Scientist: The target is a hydrogenase maturation protease from Chloroflexales, and the binder is a 63-residue minibinder.

Target sequence: MPVRRLSAIGYRLSAMVVGYGSALRGDDAAGARVAATVARWDLPGVRAVAAHQLTPELAEPLSRAGLAIFVDARVGGGGVRLRALRPATALSSLDMHIGDPAALLALAHALYGRAPRAWMITLPAQQFTLGAPLSPLTRRALPVARRRIRRLIESAR

Starting binder sequence: MSEVLKNFFNVDWDAMSPEDRKKKRKAMKKFIKRVREVLKEKPDNEELQELLDLALEWLAENP

Structure prediction before any mutation:
Amino acid sequence: MPVRRLSAIGYRLSAMVVGYGSALRGDDAAGARVAATVARWDLPGVRAVAAHQLTPELAEPLSRAGLAIFVDARVGGGGVRLRALRPATALSSLDMHIGDPAALLALAHALYGRAPRAWMITLPAQQFTLGAPLSPLTRRALPVARRRIRRLIESAR
Amino acid sequence: MSEVLKNFFNVDWDAMSPEDRKKKRKAMKKFIKRVREVLKEKPDNEELQELLDLALEWLAENP
């Protein structure tokens, strides 16, 4: 490993996982809960962020990642879903995509000249009552989401 | 547009620790600097100009 291998020039991440949602509203916590667990895996070159919502300053670290994985709750049943993401086509469409990972990826490209390949993982969700715990539906989906994330990270290497 | 973009900056600021607030302000200052650099090359980008104005307003409201 010559001079540029790792942390001294560690502007590149192999993957960034962003899970978002309110911890105070039942199943809406799903994405953040998954991201918090991924952070505890302490995988080299992987950064995981648990947040209440997506914010524009995330564009910079996303621009340095090879892979992005966004994790959120989805109203309704079914299982954990994976969907490949594309950046929004232009910033002028941001208001149609506010709070959407596609808008954040477009911002990363506009400001920093690149955006990672990205996936959206959604967990099924049915209970959003203030103060409620995770429903059994969402709770059973957590390990499935974590396995999907691990596979994505491993195949991107 | 401006109301939608303000939602991008809408975080639970009052619930954040002093250390997390400091990190957020620092990250926002870096974001502002980068937006200004891009606007020098693309001064006609109205969306980035609005985003800059909102980020500056946010920073002023969150000292």

What is the site like?

Colleague: It combines helices and loops. The target's Pro56, Leu91, Ile98, Leu107 and Leu111 offer hydrophobic surface, alongside polar Gln53 and acidic Glu57 and Glu60. All structures and outcomes here are computed, not measured.

Scientist: The first candidate changes binder Val4 to Phe and Phe8 to Trp. Should it go into affinity maturation?

Colleague: It's optional; predicted binding is about the same. Trp8 keeps target Pro56 and trades Ile98 for Leu104 and Leu107, while Phe4 only grazes the loop where Val4 rests against target Ile98. A gain and a loss may cancel. The starting design remains our reference, the best so far.

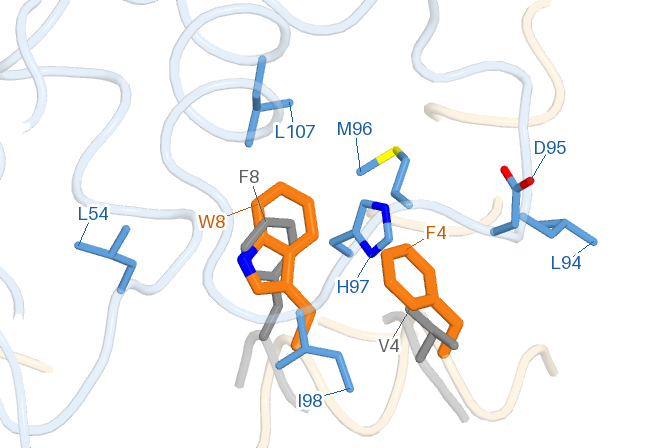
Phe8 to Trp and Val4 to Phe, with old side chains gray, new ones orange, and target residues including Ile98 and Leu107 blue. Only one of the repeated predictions is pictured each time, with dashes for its possible hydrogen bonds; the text follows the consensus of the predictions, so the two can differ.

Scientist: Before I order Arg34 to Glu with Leu51 to Pro, does it hurt binding?

Colleague: Yes, predicted binding suffers badly. In the reference, Arg34 lies against target Leu111 and Tyr112 and hydrogen-bonds to the Leu111 backbone, while Leu51 meets target Leu107. The candidate has no reliable placement. Glutamate cannot donate that bond and proline disrupts helices, so either could be responsible.

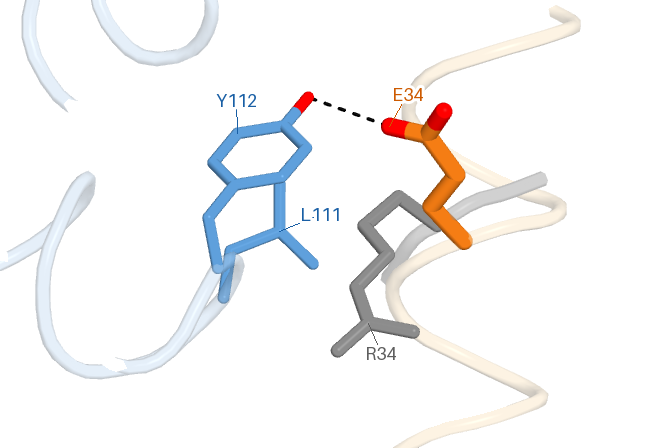
Arg34 to Glu, with target Leu111 and Tyr112.

Scientist: Does Phe8 to Tyr with Phe31 to Leu give the target a stronger partner?

Colleague: Yes, a stronger one is predicted, and it becomes the reference. Tyr8 keeps target Pro56 and Ile98 and adds Met96. The smaller Leu31, in helix 2, keeps target Pro56 but gives up Leu107 and Leu111. These contacts don't settle which change helps.

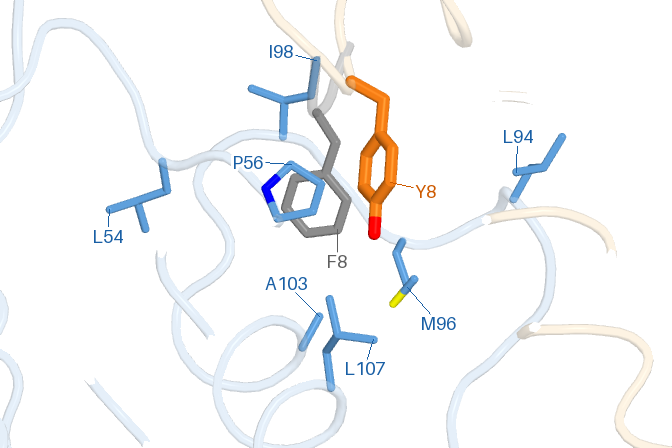
Phe8 to Tyr, with target Pro56, Met96 and Ile98.

Scientist: What is the expected outcome of Leu5 to Arg with Asp12 to Asn?

Colleague: Likely comparable to the reference, which stays. The binder shifts, and position 5 swaps hydrophobic contact with target Leu94 for salt bridges to target Asp28 and Asp72. Binder Met1 and Asn7 pick up target Phe128 and His97, respectively, while position 12 remains unengaged. New contacts need not bring a net gain.

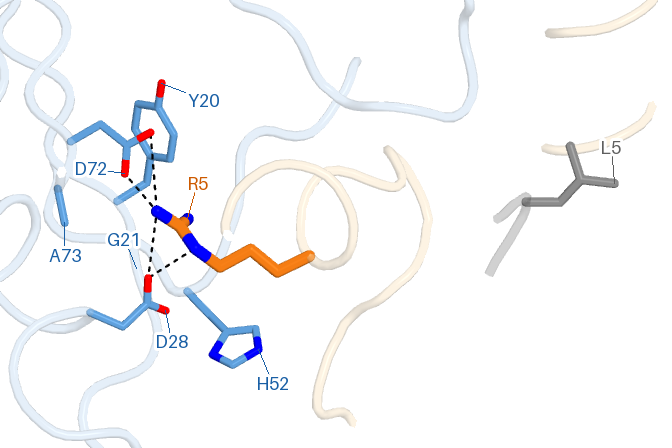
Leu5 to Arg, with the old binder overlaid on the new pose near target Asp28 and Asp72.

Scientist: Does Tyr8 to Phe with Val35 to Met weaken binding?

Colleague: No, modelled binding looks unaffected, and the reference stands. Phe8 holds target Pro56 and Ile98, exchanging Met96 for Thr55, and Met35 meets target Leu111 as valine does. This hints that the tyrosine hydroxyl is dispensable.

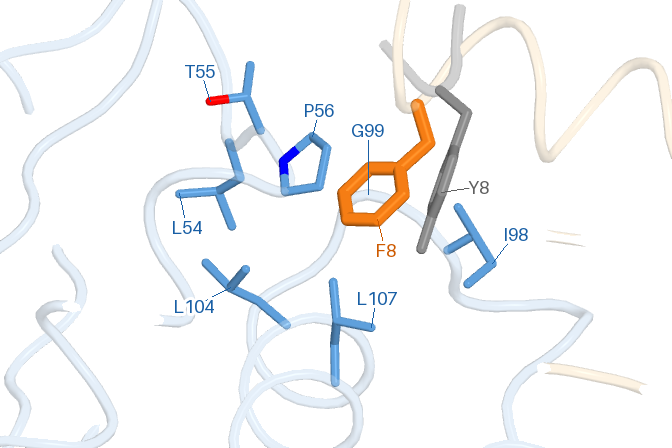
Tyr8 to Phe, with target Thr55, Pro56 and Ile98.

Scientist: What do binder Val35 to Ala and Leu54 to Phe mean for target engagement?

Colleague: Much weaker engagement is predicted, with no dependable pose. Alanine may be too short to cover target Leu111 as Val35 does. Binder Leu54 has no lasting target contact, so a ring there might instead disturb the binder's own packing.

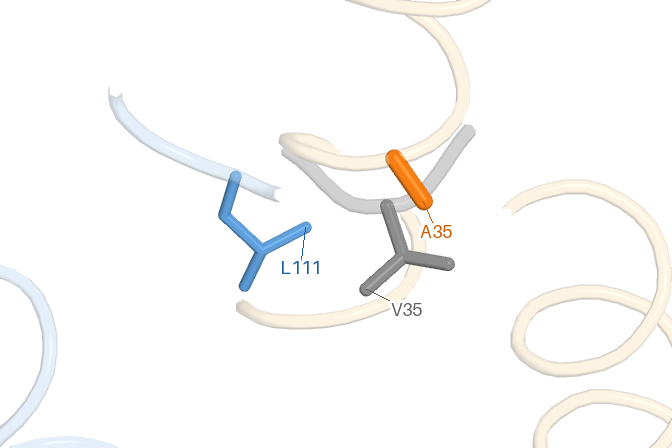
Val35 to Ala, with target Leu111.

Scientist: Should Val4 to Leu with Val38 to Leu go forward?

Colleague: No; it is predicted to undermine binding severely. In the reference, Val4 brushes target Leu94 and Ile98, and Val38 sits against target Leu111. The longer leucines may not fit, but the candidate's placement is too uncertain to tell.

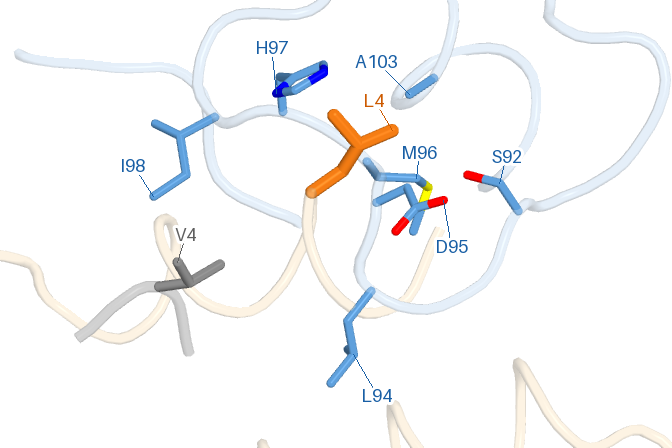
Val4 to Leu, overlaid on the earlier pose near target Leu94 and Ile98.

Scientist: Before Lys24 to Phe with Arg34 to Lys goes on the order sheet, does it hurt?

Colleague: Yes, computed binding suffers, and no clear pose emerges. Phenylalanine cannot keep Lys24's salt bridge to target Glu57. Lysine preserves the charge at position 34, but may not reproduce arginine's hydrogen bond to the target Leu111 backbone.

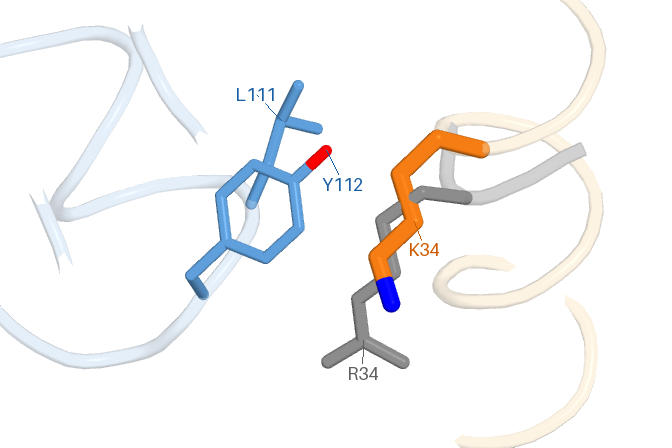
Arg34 to Lys, with target Leu111 and Tyr112.

Scientist: Would Arg34 to Trp with Leu51 to Met make a stronger partner?

Colleague: No, a far weaker one is predicted, without a trustworthy pose. Tryptophan lacks the charge and flexible reach of Arg34 beside target Leu111 and Tyr112, and methionine may fit target Pro56 and Leu107 less well than Leu51. Their effects can't be separated.

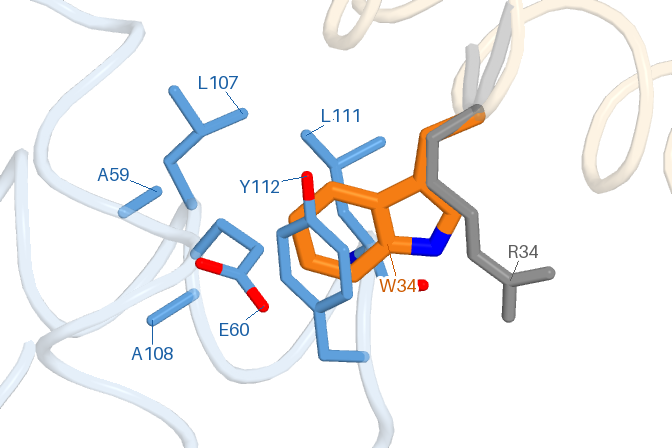
Arg34 to Trp, overlaid on the earlier pose near target Glu60, Leu111 and Tyr112.

Scientist: What should I expect from Met1 to Leu with Tyr8 to Trp?

Colleague: Improved binding is predicted, making this the reference. Trp8 keeps target Pro56 and exchanges Met96 and Ile98 for Ala103, Leu104 and Leu107. Position 1 has no stable contact either way, so the larger ring reaching that hydrophobic helix is a plausible explanation. It isn't isolated, though, and Trp8 alongside Phe4 brings no gain in the first candidate.

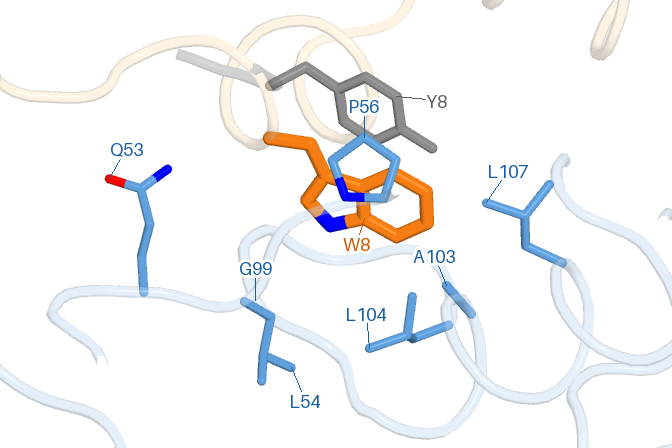
Tyr8 to Trp, with target Pro56, Ala103, Leu104 and Leu107.

Scientist: Does Glu3 to Asp with Phe9 to Leu weaken binding?

Colleague: Yes, in the prediction it does. Position 3 remains unengaged and Leu9 still meets target Pro56, but binder Trp8 loses target Ala103 and Leu107. One or both original residues may help position the tryptophan.

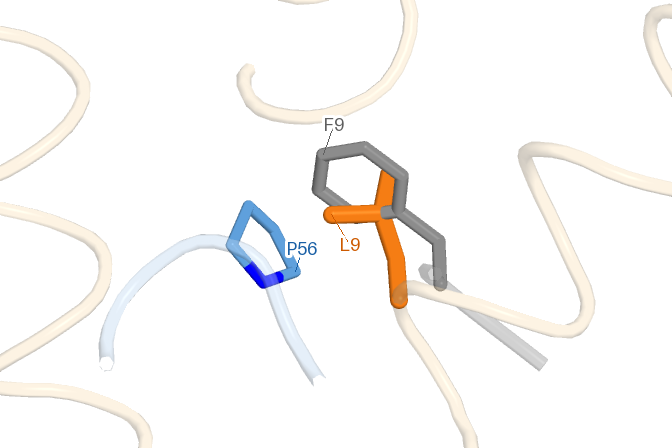
Phe9 to Leu, with target Pro56.

Scientist: Predict the consequence of Val4 to Lys with Glu47 to Ile.

Colleague: Much stronger engagement is expected, and both changes enter the reference. Ile47, in helix 3, keeps target Leu91 but drops glutamate's packing and hydrogen bond with target Ser92; a hydrophobic side chain may suit that leucine better. Position 4 moves from target Met96 to Ile98, which binder Leu5 also picks up. Trp8 gains hydrogen bonds from its backbone to target Gln53 and to the backbone of target Leu54, although binder Leu51 loosens from target Leu107. Neither change can take sole credit.

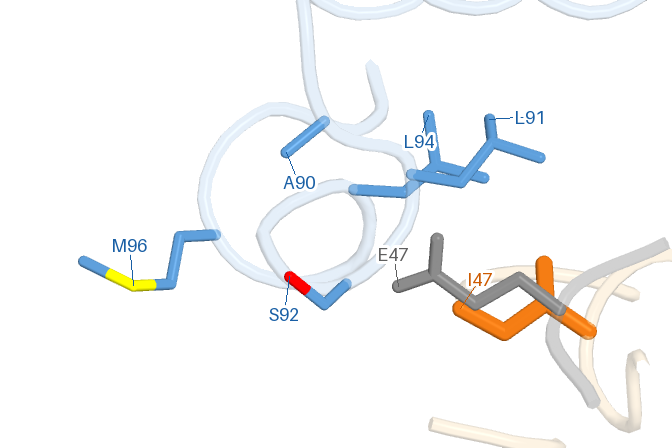
Glu47 to Ile, with target Leu91 and Ser92.

Scientist: Does Val35 to Leu with Asp44 to Gly belong in affinity maturation?

Colleague: It's optional; computed binding seems unaffected, so the reference stays. Leu35 still covers target Leu111, and loop position 44 has no persistent contact. Binder Lys4 gains a salt bridge to target Asp95 while binder Leu48 loses target Leu111, perhaps an even trade.

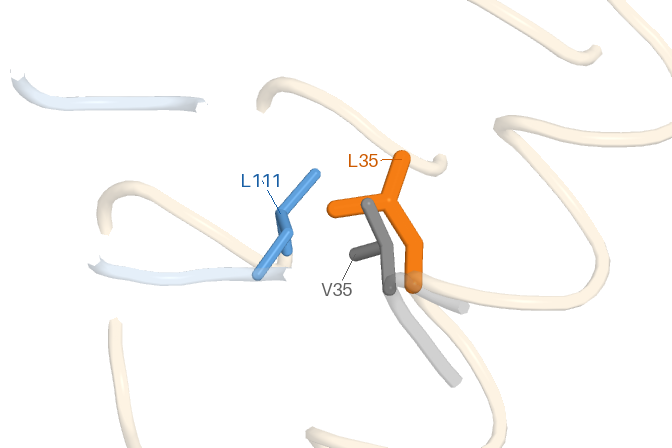
Val35 to Leu, with target Leu111.

Scientist: If I order Asn45 to Gln with Glu46 to Pro, will binding suffer?

Colleague: No, the prediction is essentially neutral, and the reference is unchanged. Asn45 only skims target Leu91, and neither new residue holds the target. Proline is probably tolerated because position 46 lies at the start of helix 3.

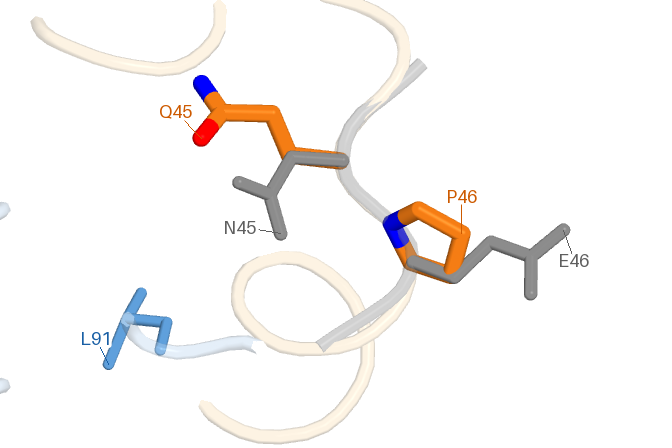
Asn45 to Gln and Glu46 to Pro, with target Leu91.

Scientist: Does Leu31 to Glu with Leu51 to Ile give a stronger partner?

Colleague: No, a much weaker one is predicted, with its placement unresolved. Leu31 lies against target Pro56 and Glu57, so glutamate would plausibly bring like charges together. Leu51 has only marginal contact with target Leu107, but isoleucine's branching could unsettle helix 3.

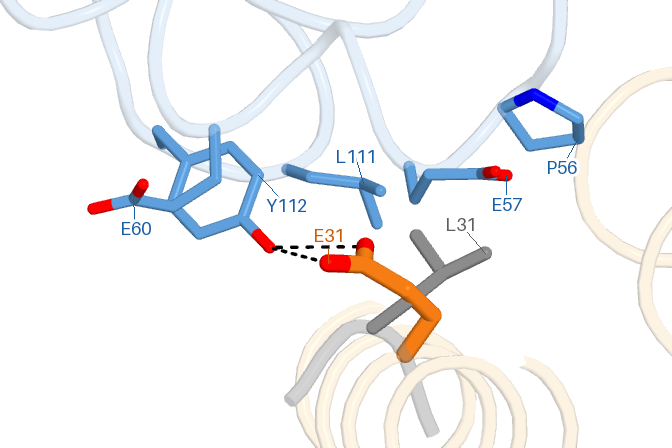
Leu31 to Glu, with target Pro56, Glu57 and Glu60.

Scientist: How should Lys30 to Phe with Leu48 to Arg compare with the reference?

Colleague: Expected binding is greatly impaired, and no convincing pose is found. Phenylalanine removes Lys30's salt bridge to target Glu60, while arginine puts a charge where Leu48 nestles against target Leu91 and Leu111. Either mismatch could be costly.

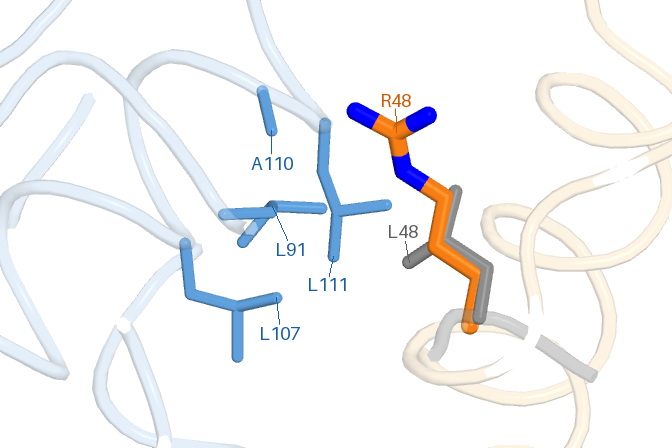
Leu48 to Arg, overlaid on the earlier pose near target Leu91 and Leu111.

Scientist: Does Leu5 to Ile with Leu48 to Ile weaken binding?

Colleague: Yes, predicted binding falls sharply. Ile5 retains target Ile98, but Ile48 loses target Leu91 and only brushes Ala110 and Leu111. The binder shifts, and Trp8 loses its backbone hydrogen bond to target Gln53. Both changes preserve hydrophobicity, so shape appears to matter.

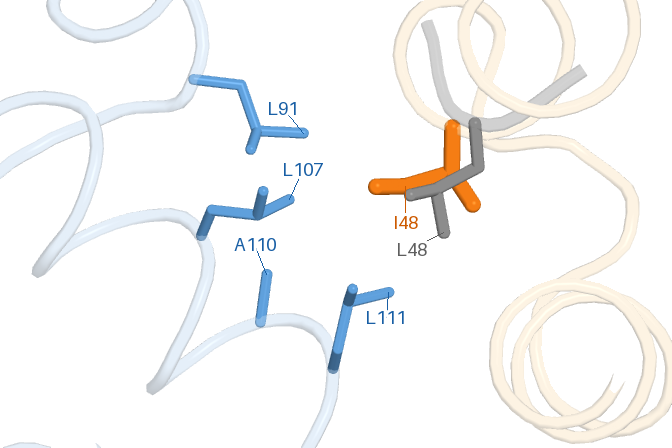
Leu48 to Ile, with target Leu91, Ala110 and Leu111.

Scientist: What happens to engagement with Trp8 to Met and Leu31 to Met?

Colleague: It is predicted to be far weaker. Of Trp8's broad packing and hydrogen bonds, Met8 retains only the contact with target Pro56. Met31 keeps that proline but loses target Glu57. Binder Leu1, Lys4 and Met28 also lose contacts. A flexible chain probably cannot replace the indole ring, though position 31 may contribute.

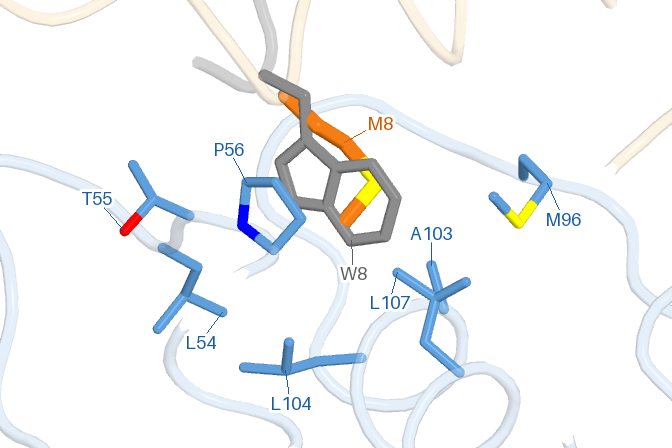
Trp8 to Met, with target Pro56, Ala103, Leu104 and Leu107.

Scientist: Should Met28 to Arg with Val35 to Ala go forward?

Colleague: No; it seems to undermine modelled binding. Arg28 keeps contact with target Glu57 and adds a salt bridge, and binder Ile47 gains target Ser92. But Ala35 scarcely reaches target Leu111, and binder Asn7 and Trp8 lose their backbone hydrogen bonds to target Gln53. Those losses may outweigh the gains.

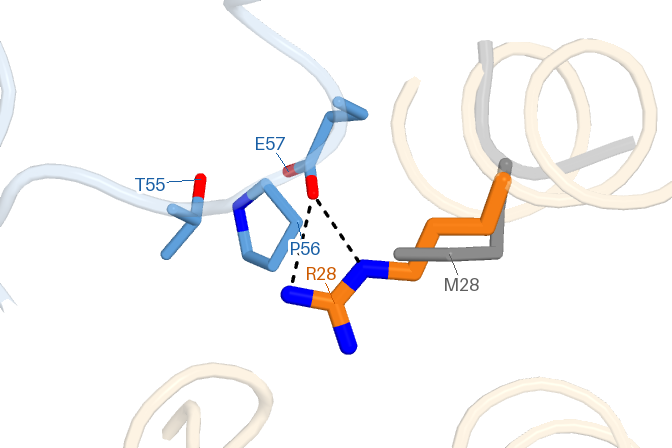
Met28 to Arg, with target Thr55, Pro56 and Glu57.

Scientist: Which design is best overall?

Colleague: The one carrying Met1 to Leu, Val4 to Lys, Phe8 to Trp, Phe31 to Leu and Glu47 to Ile. It is predicted to bind far better than the start, with a confidently modelled interface.

Final binder sequence: LSEKLKNWFNVDWDAMSPEDRKKKRKAMKKLIKRVREVLKEKPDNEILQELLDLALEWLAENP

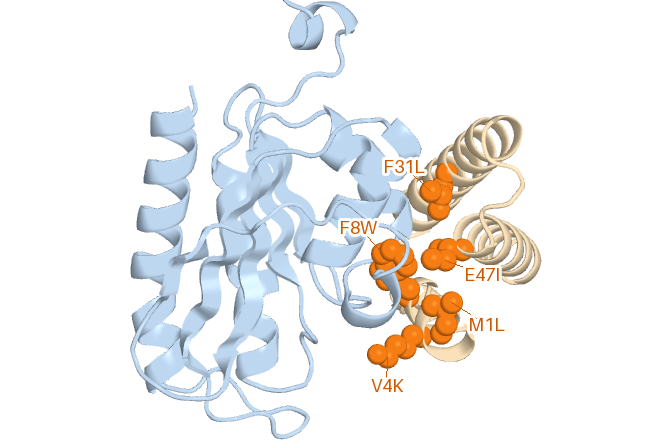
The final complex, with the target pale blue, the binder pale orange, and side chains that differ from the start as orange spheres.

Scientist: So what does this target want from a binder?

Colleague: Because the changes come in pairs, single-position preferences are inferences. In helix 1, the predictions favor Trp8, spanning target Pro56, Leu94, Ile98, Ala103, Leu104 and Leu107, with Phe9 beside it and Lys4 and Leu5 against target Ile98. The backbones of binder Asn7, Trp8 and Asn10 hydrogen-bond to target Gln53.

In helix 2, they favor Lys24 and Lys30 opposite target Glu57 and Glu60, hydrophobic Leu31 on target Pro56, and Arg34 bonded to the target Leu111 backbone. Binder Val35, Val38 and Leu48 surround that leucine, with Leu or Met also tolerated at position 35. From helix 3, Ile47 and Leu48 cover target Leu91.

The predictions argue against replacing binder Trp8 or Arg34, shrinking position 35 to alanine, putting an acid at 31 or arginine at 48, and placing proline well inside a helix. Even conservative swaps at binder positions 38 and 48 deserve caution, since the surface around target Leu111 appears to need the proper shape as well as hydrophobicity.